The target is a thermostable hemolysin from Alteromonadaceae, possibly a single domain of it: MLSTIQPVSEQLSRLRVPRKGSTVVPAASLPTLQVVNQQSTKRKTIENHIAKGFNQAYQADITEFMPVLVALGGNNIEAALGIRTGNEKMFVETYFPDSLEQALSDNGIHCPRHRLAEIGNLYSKSSRYTMPLLLLTAMGLFQQHISVLVFTATTRLQRMMEHGGLALHYLTDADETRLGEPKQNWGTYYQTGPKVVAAKVADIIQLTLDNPKLRTGYEQFAPLAPAFSAQLGAQL

The starting design is a 69-residue minibinder: MRRFGGKKLTPEQIDEIGKTVEKRLPKLSLKAIIDLIDELSDNPDSPAAARIAEYLFKFLLRRFEERER

Modelled complex:
């Protein structure tokens, strides 16, 4: 019985009933989604977008980026972020006086490293694309068996997520003095009061289903999700 | 204080989840479906766990669409 169930994407392609006062955005009008590794010819463009954004926001000159980069927008990038799994040492681990695993355990989070992902290098030209990119990323990571996201969040980002209903688990302060000799100039970034936090991917998905604004925002970009999940799976 | 790192499901537990899904999927809450996918995902060596998780994920995506009814 289960083997006869058609894939969701195939069902959607068969239900093309546009027009009729619809506000459905055709797939061709959506921004291009890119997932790149360090060898991609498109990687430098995404790195430059992120670097320019951090420079404008913080007078920072960042030169180190996550091994996997994700971007919305082809030649004109609107939003981007970086991903690293816990199969390698993550940048945020530098901030911990003990260990990331201990901090997660202290918060009741029991997650093997291969199911952790670090999110970083987040920059969007417009706040319009930030939440859709994060929701697409969470859904794609969930399909790739990631359970917990770990990231550094400014006070503003923390407030935004918590006001949206997402439980954030404080792990440690993002203390600049733990970086040792910096390889990058972070400008004023640490004045934003950044903290290392965790979020359960399951909680993000549940919130998206339960919150009409988040669900509508995700649904607008949902045509990108199959290609995103496939590209993410190839890179992680 | 016992649940550090979680344990992999046994083949018997995976089979029991599969039976539950076959019999009771329409009655499961969205949270239960999400939690099952998450738990099954911690079993990379089990083709059965992967198949059940994929089926549940497809059902979850369909529930996104149906909530607009």
């Amino acid at each position: 019985m289960l083997s006869t169930i058609q894939p969701v994407s195939e069902q959607l392609s068969r239900l093309r009933v546009p027009r009729k006062g619809s506000t459905v955005v055709p797939a061709a009008s959506l921004p291009t989604l890119q997932v790149v590794n360090q060898q991609s010819t498109k990687r430098k463009t995404i790195e430059n977008h992120i670097a320019k954004g951090f420079n404008q926001a913080y007078q920072a000159d960042i030169t180190e980026f996550m091994p996997v980069l994700v971007a919305l927008g082809g030649n004109n990038i609107e939003a981007a972020l970086g991903i690293r799994t816990g199969n390698e040492k993550m940048f945020v681990e530098t901030y911990f006086p003990d260990s990331l695993e201990q901090a997660l355990s202290d918060n009741g989070i029991h997650c093997p490293r291969h199911r952790l992902a670090e999110i970083g290098n987040l920059y969007s030209k417009s706040s319009r694309y930030t939440m859709p990119l994060l929701l697409l990323t969470a859904m794609g990571l969930f399909q790739q068996h990631i359970s917990v996201l770990v990231f550094t969040a400014t006070t503003r980002l923390q407030r935004m997520m918590e006001h949206g209903g997402l439980a954030l688990h404080y792990l440690t302060d993002a203390d600049e003095t733990r970086l040792g000799e910096p390889k990058q100039n972070w400008g004023t970034y640490y004045q934003t009061g950044p903290k290392v936090v965790a979020a359960k991917v399951a909680d993000i998905i549940q919130l998206t289903l339960d919150n009409p604004k988040l669900r509508t925002g995700y649904e607008q970009f949902a045509p990108l999700a199959p290609a995103f999940s496939a590209q993410l799976g190839a890179q992680l | 204080m016992r649940r550090f790192g979680g344990k992999k499901l046994t083949p018997e537990q995976i089979d029991e989840i599969g039976k539950t899904v076959e019999k009771r999927l329409p009655k499961l809450s969205l949270k239960a479906i999400i939690d099952l996918i998450d738990e099954l995902s911690d079993n990379p060596d089990s083709p059965a766990a992967a198949r059940i998780a994929e089926y549940l994920f497809k059902f979850l995506l369909r529930r996104f669409e149906e909530r607009e009814r």

The target's site combines a hydrophobic patch (M139, F142, I205, L209) with a polar rim that includes R115, H145, S147, Q206 and R215. The binder presents its helix 2, with I34 and I37 on F142 and D38 beside R115, and its helix 3, with F57, L60 and F64 along the patch. Any residue numbered above 69 belongs to the target. All structures and changes in binding here are computed, with no measurement to confirm them.

Trial 1 applies L30S/I34L to the starting design, the initial lead. Both sit in helix 2, L30 against L209 and I34 among F142, A202, I205 and Q206. Relative to the current lead, predicted binding is about unchanged, and neither mutation is kept. In a shifted pose, S30 only grazes L209 and L34 keeps every partner but A202, which suggests some latitude in this packing.

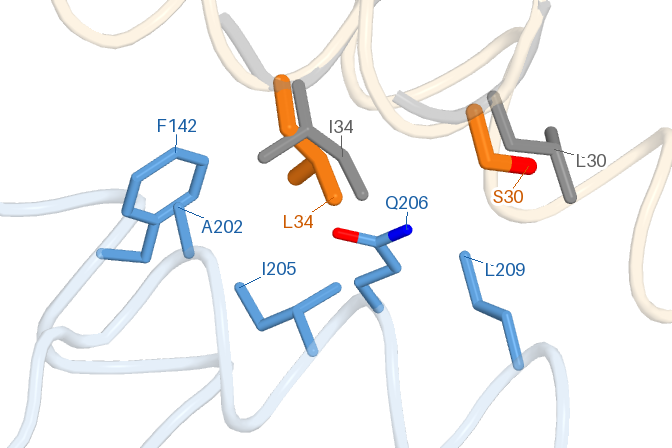
L30S/I34L near F142, I205, Q206 and L209, with old side chains gray, new ones orange and target residues blue. Each close-up shows one of several predicted models, with close polar atoms joined by dashes; a bond that most other predictions lack is treated as absent in the text.

Trial 2 is K58F/F64W, in helix 3. K58 has no lasting target contact, while F64 lies against M139, T208, L209 and R215. According to the prediction, the pair makes the binder no better or worse at holding the target, so the lead stands. F58 stays uninvolved. W64 trades M139 and T208 for Y218, and the binder's F4 reaches C111 and P112 as the pose moves. A larger ring seems to fit without net gain.

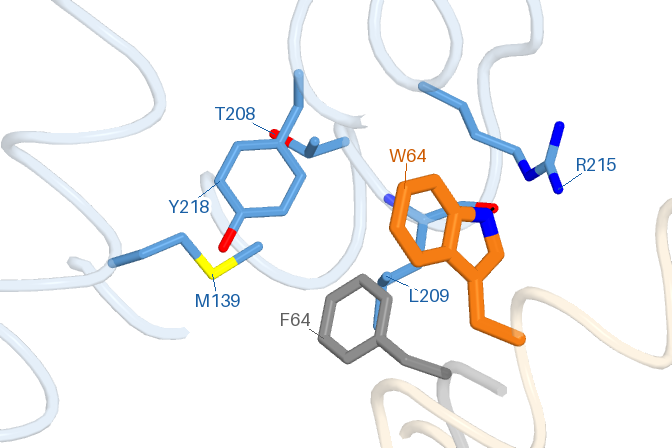
F64W with M139, T208, L209, R215 and Y218.

Trial 3 is D15E/E54G/F57L. D15 in helix 1 and E54 in helix 3 are clear of the target, whereas F57 rests on M139, F142 and Q143. The variant's modelled grip is looser than before, and it is dropped. No reliable pose emerges. Leucine may cover the patch less well than a ring, or glycine may destabilize helix 3.

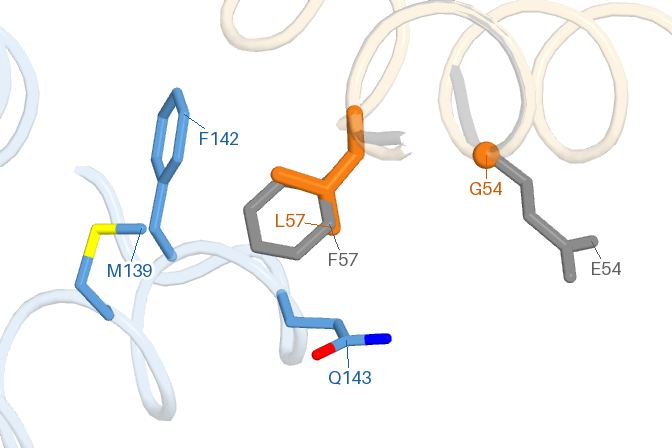
E54G and F57L with M139, F142 and Q143.

Trial 4 is G18A/E22D/R67A. G18 and E22, in helix 1, make no regular contact. R67, late in helix 3, forms a salt bridge with D210 but also sits near the positive R215. The short version: likely better binding, and this becomes the current lead. A67 just brushes R215, and E68 settles against E219. Relieving the repulsion may outweigh losing the salt bridge, though A18 could also help by stabilizing its helix.

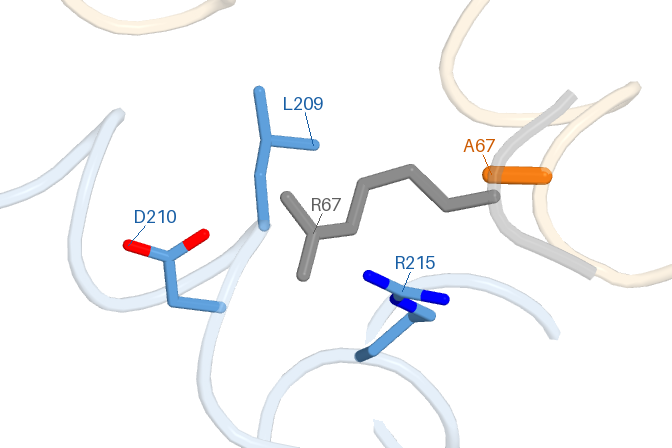
R67A with L209, D210 and R215.

Trial 5 is D15E/I34L. D15 is away from the interface, and I34 contacts F142, A202, I205 and Q206. Computed binding stays about level with the current lead, which remains in place. L34 retains all those partners. L30 gains contact with Q206, while K31 loses its backbone hydrogen bond to that residue. Leucine again looks like a workable substitute, and the apparently harmless D15E points to E54G or F57L as the problem in trial 3.

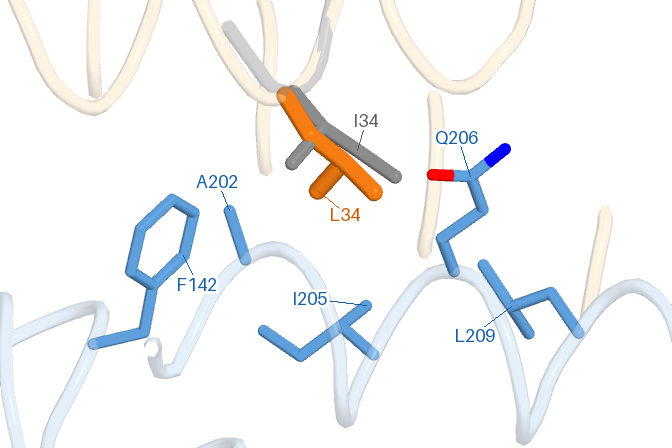
I34L with F142, A202, I205 and Q206.

Trial 6 is K31A/D42M, in helix 2. K31 makes the backbone hydrogen bond to Q206, and D42 lies against R115. The prediction has the binder holding the target far less well, and the pair is discarded. The model cannot place it with confidence. Alanine keeps the backbone, so the likelier cost is in the side chains: methionine removes a negative charge beside R115, and alanine removes a long, positive group near the target's D203.

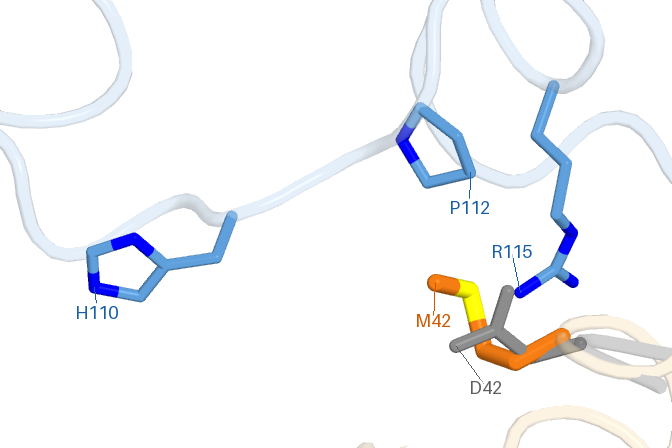
D42M with H110, P112 and R115.

Trial 7 is L61V/R69Q. L61 in helix 3 grazes Y218, and the terminal R69 grazes the target's R19. The predicted grip is looser than the lead's, so both are left behind. V61 now brushes M139, Q69 brushes R215, and E68 moves off E219. Such light contacts explain little, although valine's branching next to the backbone suits a helix less well than leucine.

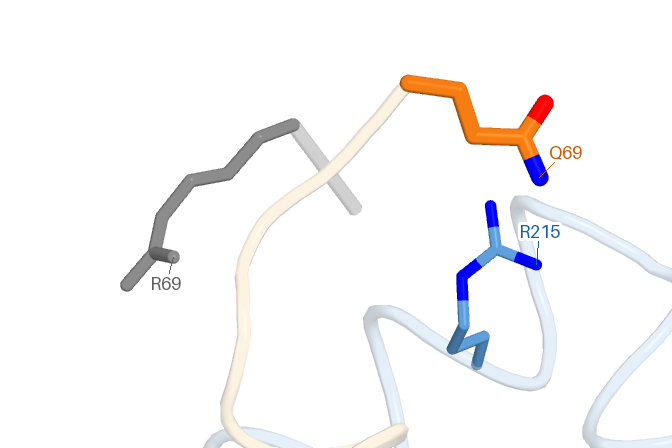
R69Q with R215.

Trial 8 is S41R/F57L. S41 in helix 2 touches and hydrogen-bonds to H145, and F57 covers M139, F142 and Q143. In brief, binding is likely worse, and the lead is retained. R41 keeps touching H145 and bonds to the backbone of F142, but brings its positive charge against R115. L57 gives up M139, which L61 picks up. D38 loses F142 and S147, and K31 its bond to Q206. Repulsion and the missing ring could both contribute.

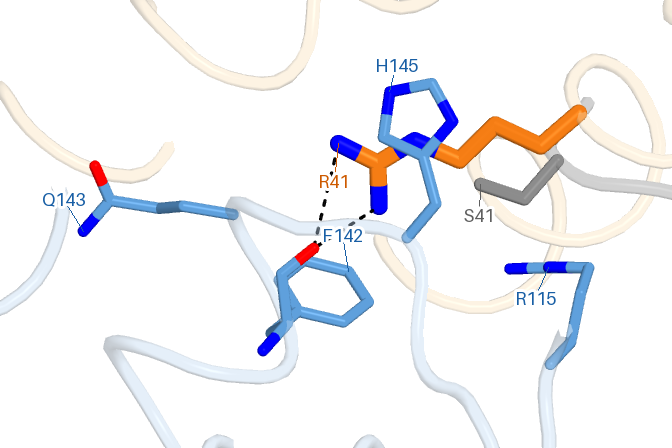
S41R with R115, F142, Q143 and H145.

Trial 9 is L60I/L61I, in helix 3, where L60 rests on L209 and L61 lightly meets Y218. Against the current lead, predicted binding deteriorates sharply, and neither is adopted. There is no dependable pose to inspect. Isoleucine matches leucine in size but branches next to the backbone, and adjacent branched residues may strain the helix or its packing. That would fit L61V too.

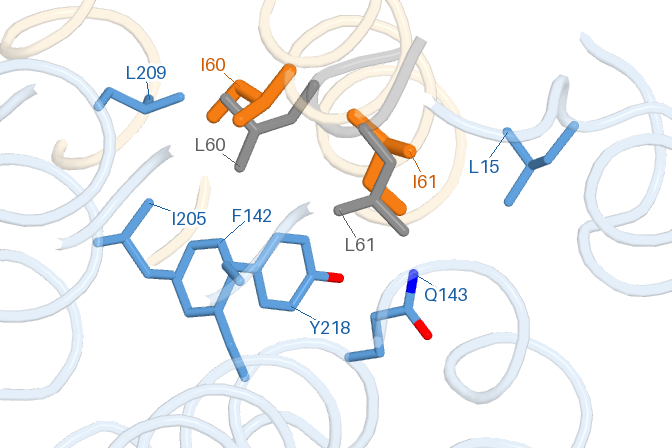
L60I/L61I with F142, Q143, I205, L209 and Y218.

Trial 10 is D38E/R69F. D38 in helix 2 makes a salt bridge and a backbone hydrogen bond with R115, bonds to S147 and touches F142. R69 has only its glancing contact with the target's R19. By the prediction, the pair makes the binder much worse at holding the target, and it is set aside. The pose is uncertain. Glutamate preserves the charge, but its extra carbon may overshoot a closely fitted network. R69F cannot be ruled out.

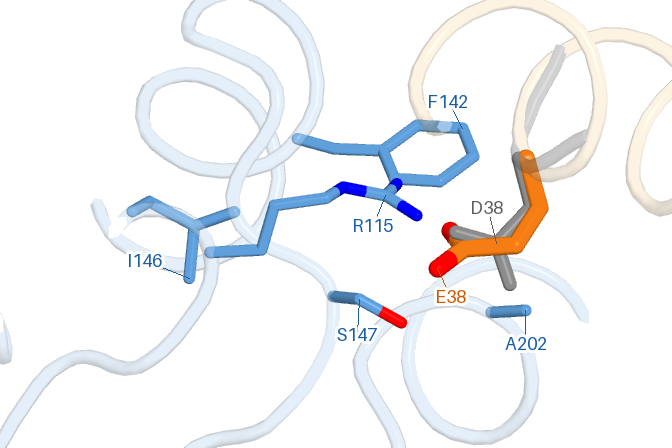
D38E with R115, F142, S147 and A202.

Trial 11 is P11D/I34L/K58I. P11 in helix 1 and K58 in helix 3 have no persistent contacts, and I34 occupies its place among F142, A202, I205 and Q206. The computed grip is far looser than before, with no trustworthy pose, so the lead continues. Contacts do not explain this. Since I34L was tolerated earlier, suspicion falls on the other mutations or the combination, perhaps through an effect on the binder's fold.

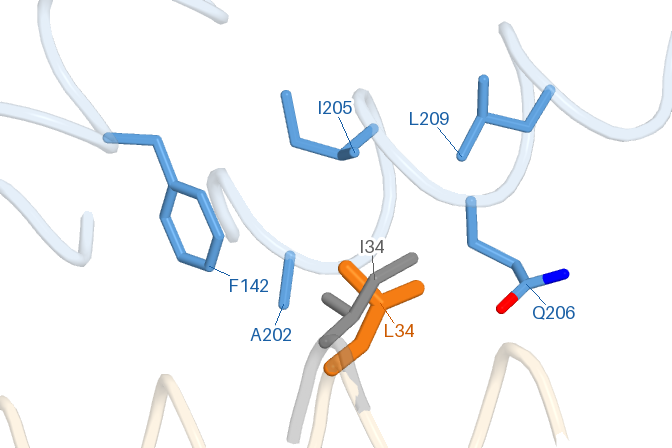
I34L with F142, A202, I205, Q206 and L209.

Trial 12 is L30F/F64L. L30 touches L209, and in the current lead F64 spans L209, R215, Y218 and E219. The short version is likely worse binding, and the pair goes no further. F30 still meets L209, L64 loses E219, and the shifted pose breaks the bond from D38 to S147. Since tryptophan was tolerated at 64, that position may prefer a broad ring, but the added bulk at 30 could equally be responsible.

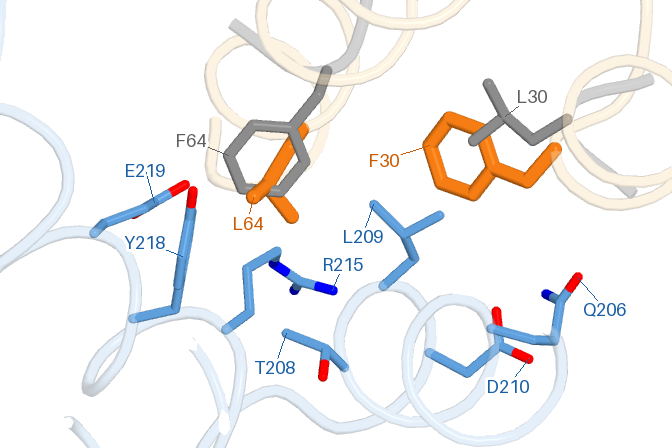
L30F/F64L with Q206, L209, R215, Y218 and E219.

Trial 13 is L30R/D38I/R69Y. L30 sits on L209, D38 engages R115, F142 and S147, and R69 skims the target's R19. Predicted binding falls far below the current lead's, and nothing is carried forward. No convincing pose is found. Isoleucine cannot make aspartate's salt bridge or side-chain hydrogen bonds, making D38I the natural suspect. However, R30 puts a charge beside a leucine, and both D38 variants also have an aromatic residue at 69.

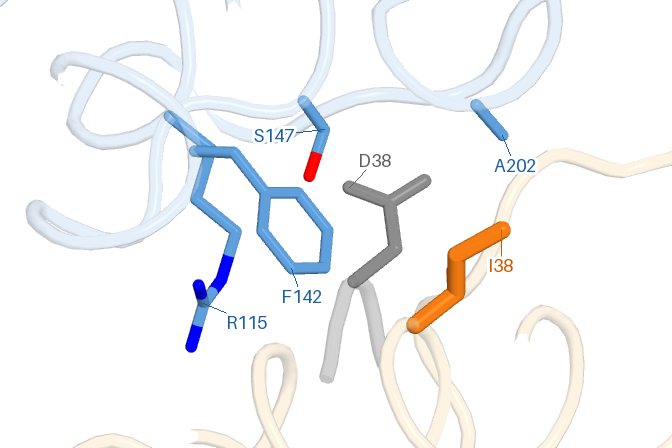
D38I with R115, F142, S147 and A202.

Trial 14 is I34V/E68I. I34 fills the space by F142, A202, I205 and Q206, while E68, at the end of helix 3, touches the similarly charged E219. The model expects the binder to hold the target far less well, and the lead is unchanged. It offers no firm pose. Valine may underfill a space that both isoleucine and leucine can occupy, or isoleucine may be unsuitable at the polar edge by E219.

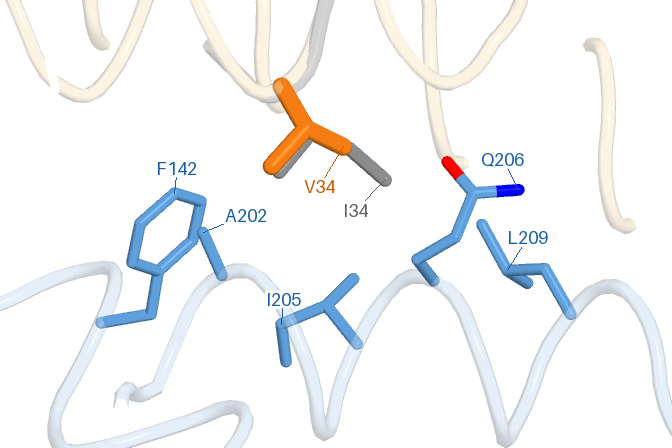
I34V with F142, A202, I205 and Q206.

Trial 15 is G6P/K31R. G6, in the opening loop, has no stable contact, and K31 has its backbone hydrogen bond to Q206. The variant's predicted grip is far tighter than before, and it becomes the current lead. R31 lies along A202 and Q206, hydrogen-bonds to Q206 and forms a salt bridge with D203. P6 brushes H110, while E68 stops packing against E219. Arginine's reach and broad charged tip plausibly explain much of the gain, though proline may help by stiffening the loop.

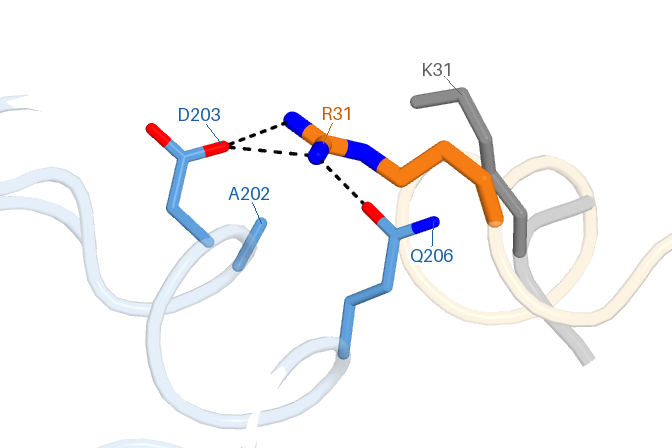
K31R with A202, D203 and Q206.

Trial 16 is G5P/L30I/E68Q. G5 grazes H110 from the opening loop, L30 now touches Q206 and L209, and E68 is near the like charge of E219. In short, binding is likely much worse, and the variant is rejected. Q68 hydrogen-bonds to E219, I30 keeps both partners and D42 gains a salt bridge with R115. However, P5 leaves H110, R31's bond to Q206 switches to a backbone one, and D38 loses F142 and S147. Consecutive prolines may distort the loop, and the losses along helix 2 may outweigh the new bonds.

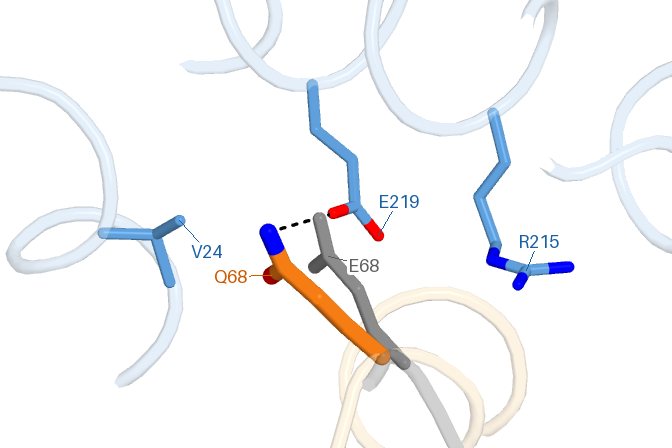
E68Q with the target's V24, R215 and E219.

Trial 17 is L30I/A53F. L30 contacts Q206 and L209, while A53 in helix 3 does not engage the target. Relative to the current lead, computed binding improves, and this variant takes over. F53 packs against Q143 and H145, and I30 keeps only L209. As the pose adjusts, D42 forms a salt bridge with R115, L60 moves from L209 to I205, and L61 reaches M139. The ring covering unused surface is the likeliest benefit, though it is not tested alone. L30I now seems an unlikely sole cause of the drop in trial 16.

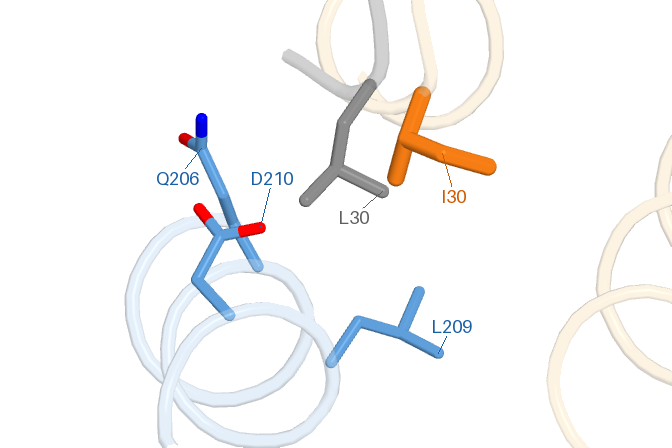
L30I with Q206, L209 and D210.

Trial 18 is P11D/K27R, both in helix 1 and without sustained target contact. The prediction leaves the binder no better or worse at holding the target, so the lead stays. Neither new residue engages the target. Tolerance of P11D here makes K58I, or the combination, the stronger suspect in trial 11.

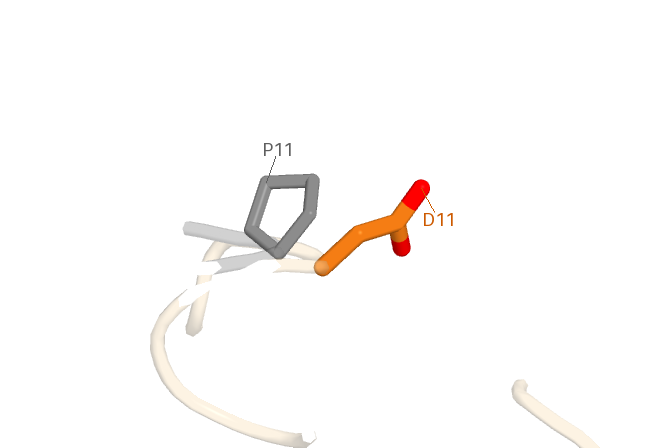
P11D, with no target residue close enough to be drawn.

The best design overall comes from trial 17 and carries G6P/G18A/E22D/L30I/K31R/A53F/R67A. It has a confidently modelled interface and is predicted to bind far better than the start. Its sequence is: MRRFGPKKLTPEQIDEIAKTVDKRLPKLSIRAIIDLIDELSDNPDSPAAARIFEYLFKFLLRRFEEAER

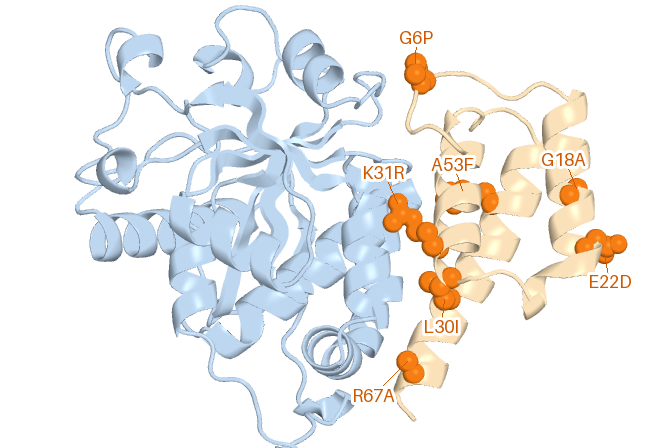
The final complex, with the target pale blue, the binder pale orange and side chains that differ from the start as orange spheres.

For this target, the predictions favor a hydrophobic center held in place by well-fitted polar contacts. On helix 2, that means isoleucine or leucine at 34 and the unvaried I37 over F142, with an aliphatic residue at 30 on L209. Around them, they favor arginine at 31 for D203 and Q206, a small hydrogen-bonding serine at 41 for H145, and aspartates at 38 and 42 for R115. The bond from D38 to S147 deserves watching, since every modelled pose that loses it has weaker predicted binding.

On helix 3, they favor aromatic rings at 53 by Q143 and H145, at 57 over M139 and F142, and at 64 by L209 and Y218, with leucines at 60 and 61. Proline at 6 beside H110 and alanine at 67 beside R215 complete the favored edges.

They argue against extra positive charge facing R115 or R215, replacing D38, shrinking 34, 57 or 64, and putting valine or isoleucine at 60 and 61. Removing the like charge at 68 brings no predicted gain in either variant that does so. Because every trial combines mutations, these preferences for individual positions remain inferences.